The binder covers a mostly helical surface of a YhcG N-terminal domain-containing protein from the FCB group, where aromatic and aliphatic side chains lie among polar ones and adjoining loops.

Target sequence: MNSQIEIHKTYESILNILSEARKYVSCAVNFSMVQAYWNIGKIIVEEEQHGKERADYGKSLIKELSIRLTKEFGRGFSEQSLRNMRQFYNCFSIRSALRSKLGNTA

Starting minibinder, 87 residues: MENEEEYEEKFVKKAQKYFSKSAKLKKKLRKKGKLSESQAREFEEKGIQLFAAIAAFQDFETEEFLARVRRYLRRLMEFVKKLLKSQ

The two are predicted to dock like this:
């Protein structure tokens, strides 16, 4: 009776350790990307604010960034992706982004 | 002549557009005071999960990350549907 209970508790503890480790690795990858893209969105918004006197500046900025970043890094930097990064910055906080990515560690 | 890469790109583009639409809705509802704190937190978590899944798929292009895009798109859509019913 007691040794079967102890084995089961040991097994559950090991399962938790392995599950948390696997989740942390996945979160760590996502964390870096989320943080990077939030900061890219911030840069776009701030640069657009500096160019406000020209109505076309924001359109030109995202288009030029998309061309250059796609040449450097490949897929993932379409104009839509950059608009999503801008929207991500505008609508979400970095604290929420960090908490959600690491939701099982705290 | 269609290949799996073109199909995946179209699907992810739809997910990106949905993310953008949902972010605008979240901002609008918050401005109007129509989100409780828990609704705003859940909206934020689900939006971030979809955004992160899209970003991960675009960088690594694995089936695992594509499956995450599908799953988190579905979860966000279900949350938004439920949220709008409660309005």

All structures and binding effects here come from computation rather than experiment. Each round mutates the template, the best binder so far.

Problem: What do E44D/E61K, in helix 2 and the following loop, do to the starting binder?

Solution: The predicted effect is neutral, and the template stays. Neither version docks reliably, so contacts offer no explanation.

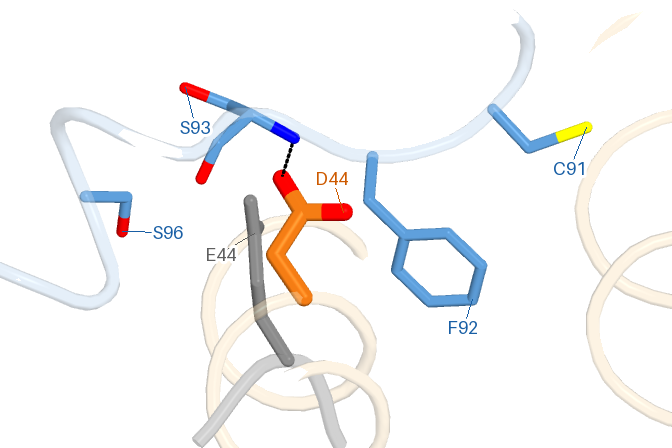
E44D near target F92 and S96, with the old side chain gray, the new one orange and target residues blue. In every panel, a dashed line is a polar contact in that particular model; the text goes by what most predictions agree on, which may be fewer bonds.

Problem: How does F51L/F65Y, in helices 2 and 3, compare?

Solution: It is less likely to bind, by the model, and is dropped. One ring is removed and another gains a hydroxyl, but the placement remains too uncertain to interpret.

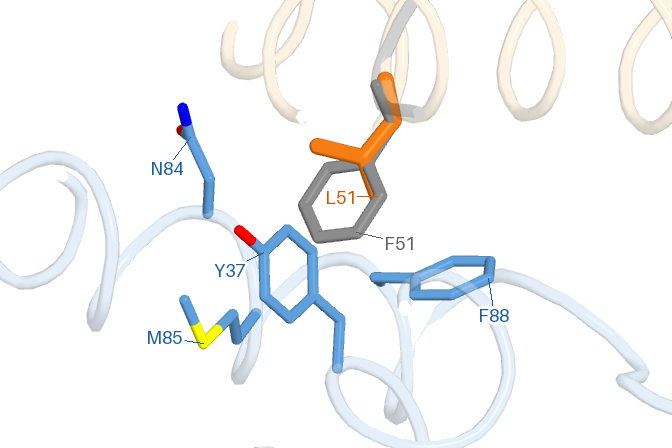
F51L with target Y37, N84, M85 and F88.

Problem: What follows from I48L/A52L in helix 2?

Solution: The pair is predicted to destabilize the complex and is discarded. Without a dependable structure, the role of either leucine is unclear.

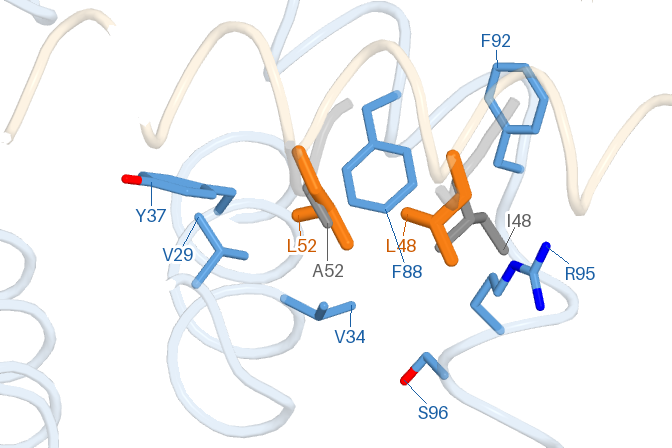
I48L/A52L with target V34, Y37, F88 and F92.

Problem: How does Q16E/S20G/L66F, in helices 1 and 3, fare?

Solution: The predicted effect is negative, so the template stands. Glycine can loosen a helix, but no trustworthy contacts show which mutation matters.

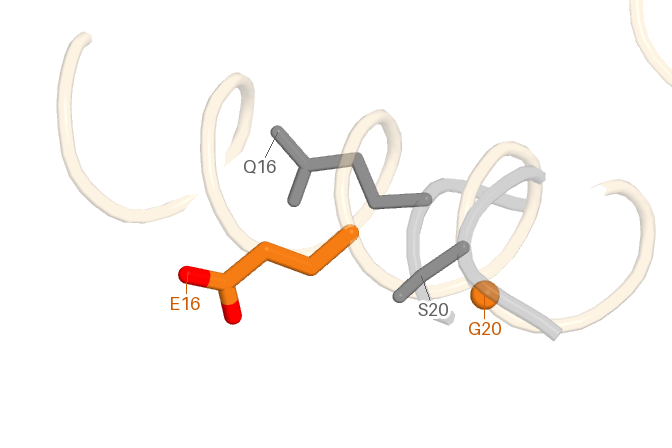
Q16E/S20G, with the old binder laid onto the new pose and no target residue close enough to draw.

Problem: What happens with R41E/E61A, in helix 2 and the loop?

Solution: The model makes this variant less likely to bind, and it is set aside. Docking is again uncertain, leaving the cause open.

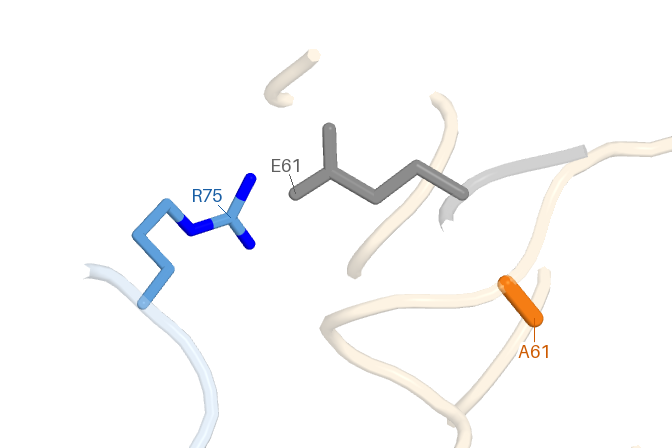
E61A with target R75.

Problem: What is the effect of F19W/A55R, in helices 1 and 2?

Solution: The pair is predicted to stabilize the complex greatly and becomes the template. A well-defined interface appears. W19 rests against target N84, Q87, F88 and F92. R55 lies along target Y37 and M85, hydrogen bonding to Y37 and the G76 backbone. A broad indole and a long side chain with a donor tip plausibly suit this mixed surface, though their contributions cannot be separated.

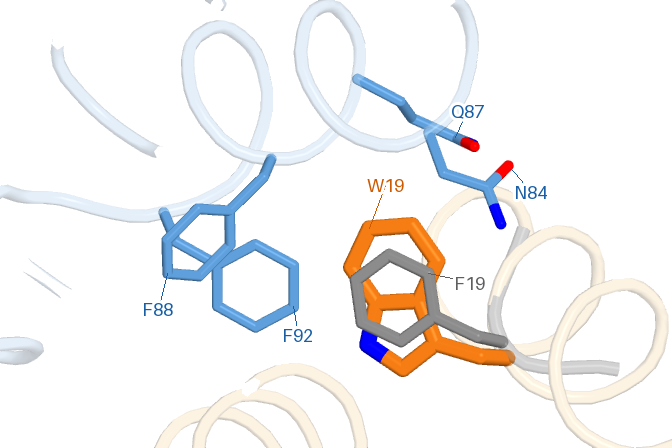
F19W with target N84, Q87, F88 and F92.

Problem: How does A52Q/R55E/F60Y, in helix 2 and the loop, compare?

Solution: It is far less likely to bind, by the model, and is rejected. Reliable docking vanishes. In the template, A52 touches target L102, F60 touches target V29, and R55 bonds to target Y37 and G76. Glutamate cannot donate a hydrogen bond to a backbone carbonyl, making R55E a likely but unproven cause.

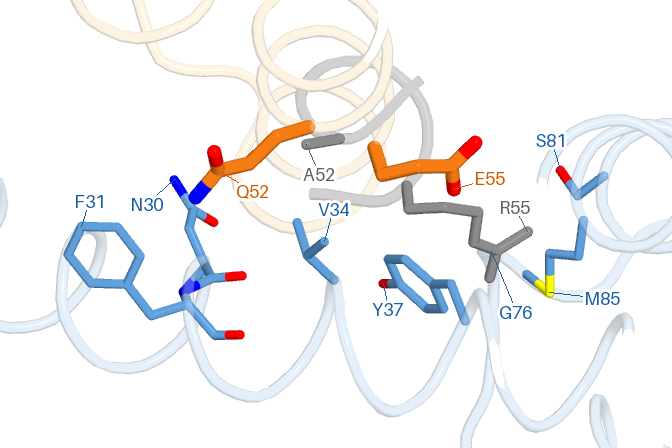
R55E/A52Q with target V34, Y37, G76 and M85.

Problem: What do A23M/D59Q, in helices 1 and 2, do?

Solution: Their predicted effect is negative, and neither is kept. Q59 retains the hydrogen bond to target Y37 and adds one to the R75 backbone. However, M23 keeps only target F92, losing Q87, and binder residues 16, 19 and 26 also lose contacts. The larger methionine may displace helix 1.

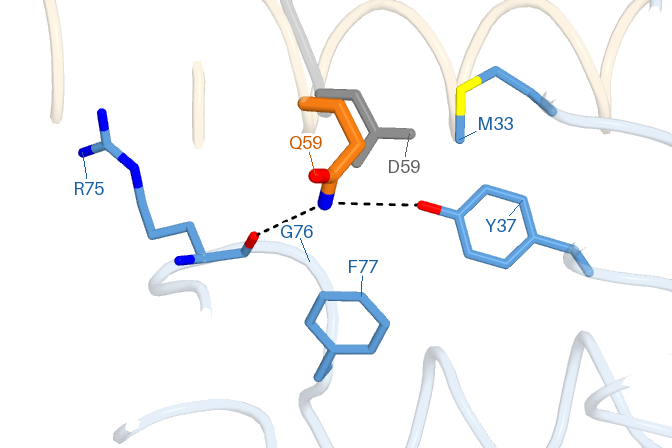
D59Q with target Y37, R75 and F77.

Problem: What comes of Y7R/Q16E in helix 1?

Solution: This binder is more likely to bind, by the model, and becomes the template. Position 7 has no lasting target contact in either form. E16 preserves the hydrogen bond to target S81 and its own backbone bond to target N84, and now also packs against S81. Carboxylates accept bonds from serine well, but the small contact change does not fully explain the gain.

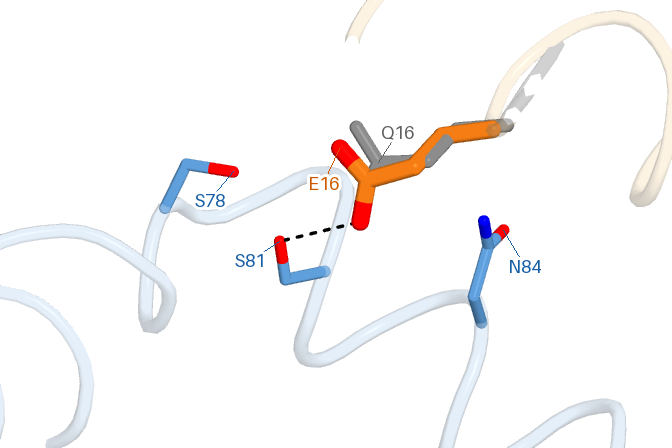
Q16E with target S78, S81 and N84.

Problem: How does E9Y/F65N, in helices 1 and 3, fare?

Solution: The predicted effect is positive, and both carry forward. Y9 trades a salt bridge with target R75 for packing against it, while binder E6 gains a bridge to R75 and binder K13 bonds to target S78. N65 gives up contact with target S26 and V29, only grazing A28. The gains along helix 1 may outweigh this loss.

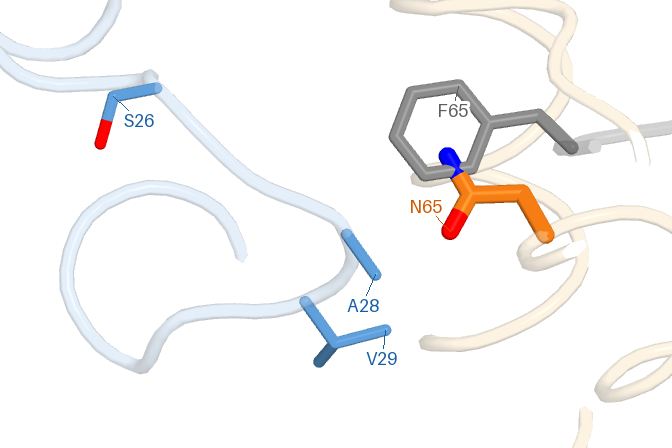
F65N with target S26, A28 and V29.

Problem: What results from K26Y/A52L/Q58L, in helices 1 and 2?

Solution: The trio is predicted to stabilize the complex and joins the template. Where A52 only brushed the target, L52 packs against V34 and K101, plausibly filling spare room. Y26 stays on target F92 but loses lysine's bond to the C91 backbone, and L58 stays on target G76. Binder I48 and Y72 gain contacts with target S100 and N104, respectively. A52L also appeared in a discarded pair, so its value may depend on context.

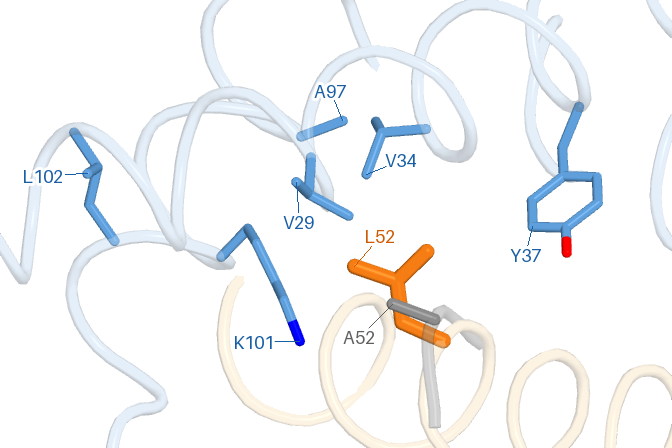
A52L with target V34, A97, K101 and L102.

Problem: What do Q49N/Y72D, in helices 2 and 3, change?

Solution: The modelled likelihood of binding is about the same, and the template stays. Both shorter side chains leave target N104, with Y72's hydrogen bond lost and N49 just skimming target S100. This edge of the interface appears dispensable.

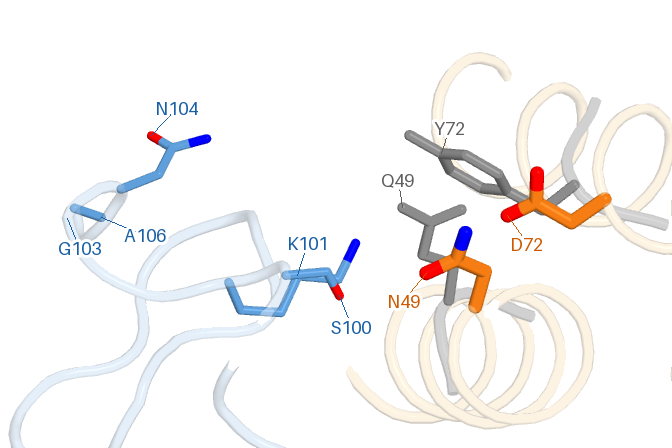
Q49N/Y72D with target S100, K101 and N104.

Problem: How does E44D/R55Y in helix 2 compare?

Solution: It is predicted to destabilize the complex and is dropped. D44 keeps target F92 but no longer reaches S96. Y55 packs broadly and bonds to target N84, yet loses arginine's bond to the G76 backbone, while binder D59 loses its bond to target Y37. Extra packing seems not to replace these polar links.

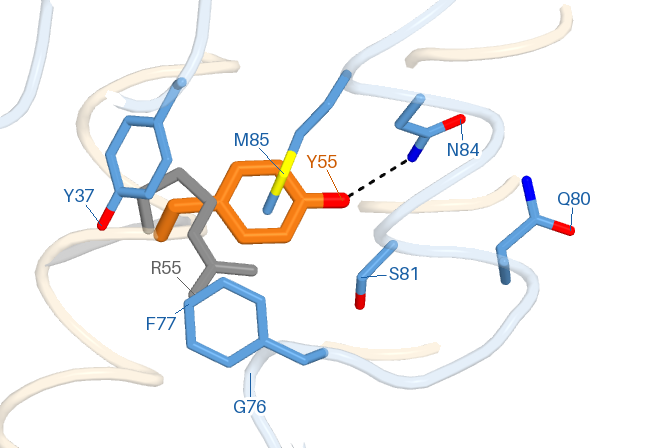
R55Y with target Y37, G76, S81, N84 and M85.

Problem: What is the effect of L52I/E61F, in helix 2 and the loop?

Solution: The model finds binding less likely, so the template holds. I52 keeps leucine's contacts with target V34 and K101. F61 abandons the salt bridge to target R75, and binder Y9 loses its bond to that residue's backbone. An exposed ring or isoleucine's poorer helix propensity may also contribute.

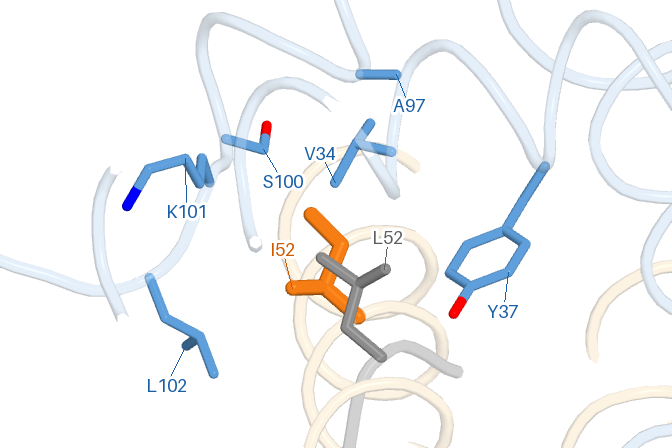
L52I with target V34, A97 and K101.

Problem: What happens with S20G/E61P, in helix 1 and the loop?

Solution: The predicted effect is negligible, and neither is adopted. Position 20 hardly meets the target either way. The E61 bridge and Y9 bond to target R75 disappear here too, so their loss alone probably does not explain the previous round.

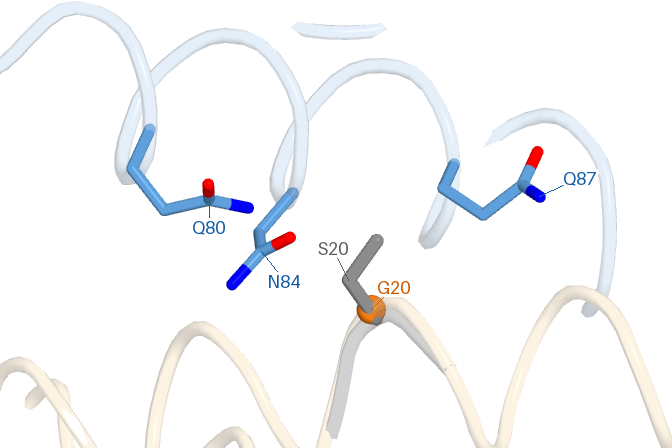
S20G with target Q80, N84 and Q87.

Problem: How does F51M/R55H in helix 2 fare?

Solution: The predicted effect is strongly negative, and the pair is rejected. M51 keeps target Y37, M85 and F88 but loses N84. H55 touches only target Y37, apparently too short to reach M85 or G76. Binder I48 also leaves target F92 and S96, suggesting a wider disturbance of the central packing.

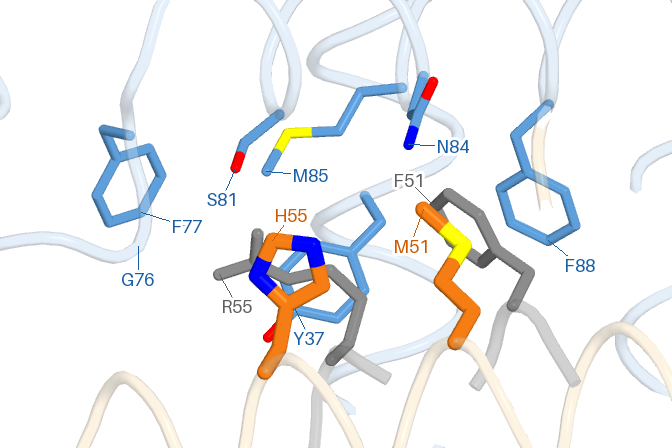
F51M/R55H with target Y37, G76, N84, M85 and F88.

The best design is the template from round 11, carrying Y7R/E9Y/Q16E/F19W/K26Y/A52L/A55R/Q58L/F65N. By the model, it is far more likely to bind than the starting binder and has a confidently placed interface.

Final sequence: MENEEEREYKFVKKAEKYWSKSAKLYKKLRKKGKLSESQAREFEEKGIQLFLAIRAFLDFETEENLARVRRYLRRLMEFVKKLLKSQ

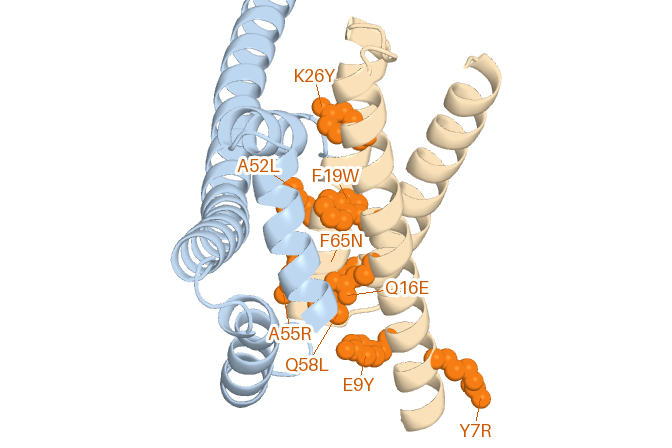
The final complex, with the target pale blue, the binder pale orange and side chains that differ from the start as orange spheres.

The predictions favor a binder that covers target Y37, M85, F88 and F92 with large hydrophobic side chains: aromatics at binder positions 19 and 51, and isoleucine at 48. Leucine at 52 extends this packing to target V34 and K101. At 55 they favor arginine, which both packs and reaches the target G76 backbone. Every variant replacing it is predicted to be less likely to bind, though each also carries other mutations.

Around this core, the predictions favor polar partners: binder E16 for target S81, E44 for S96 and D59 for Y37, with E6 and Y9 beside target R75. Binder positions 20, 49 and 72 appear tolerant. The changes to avoid, by the model, are acidic or short side chains at 55, loss of the ring at 51, and possibly added bulk at 23.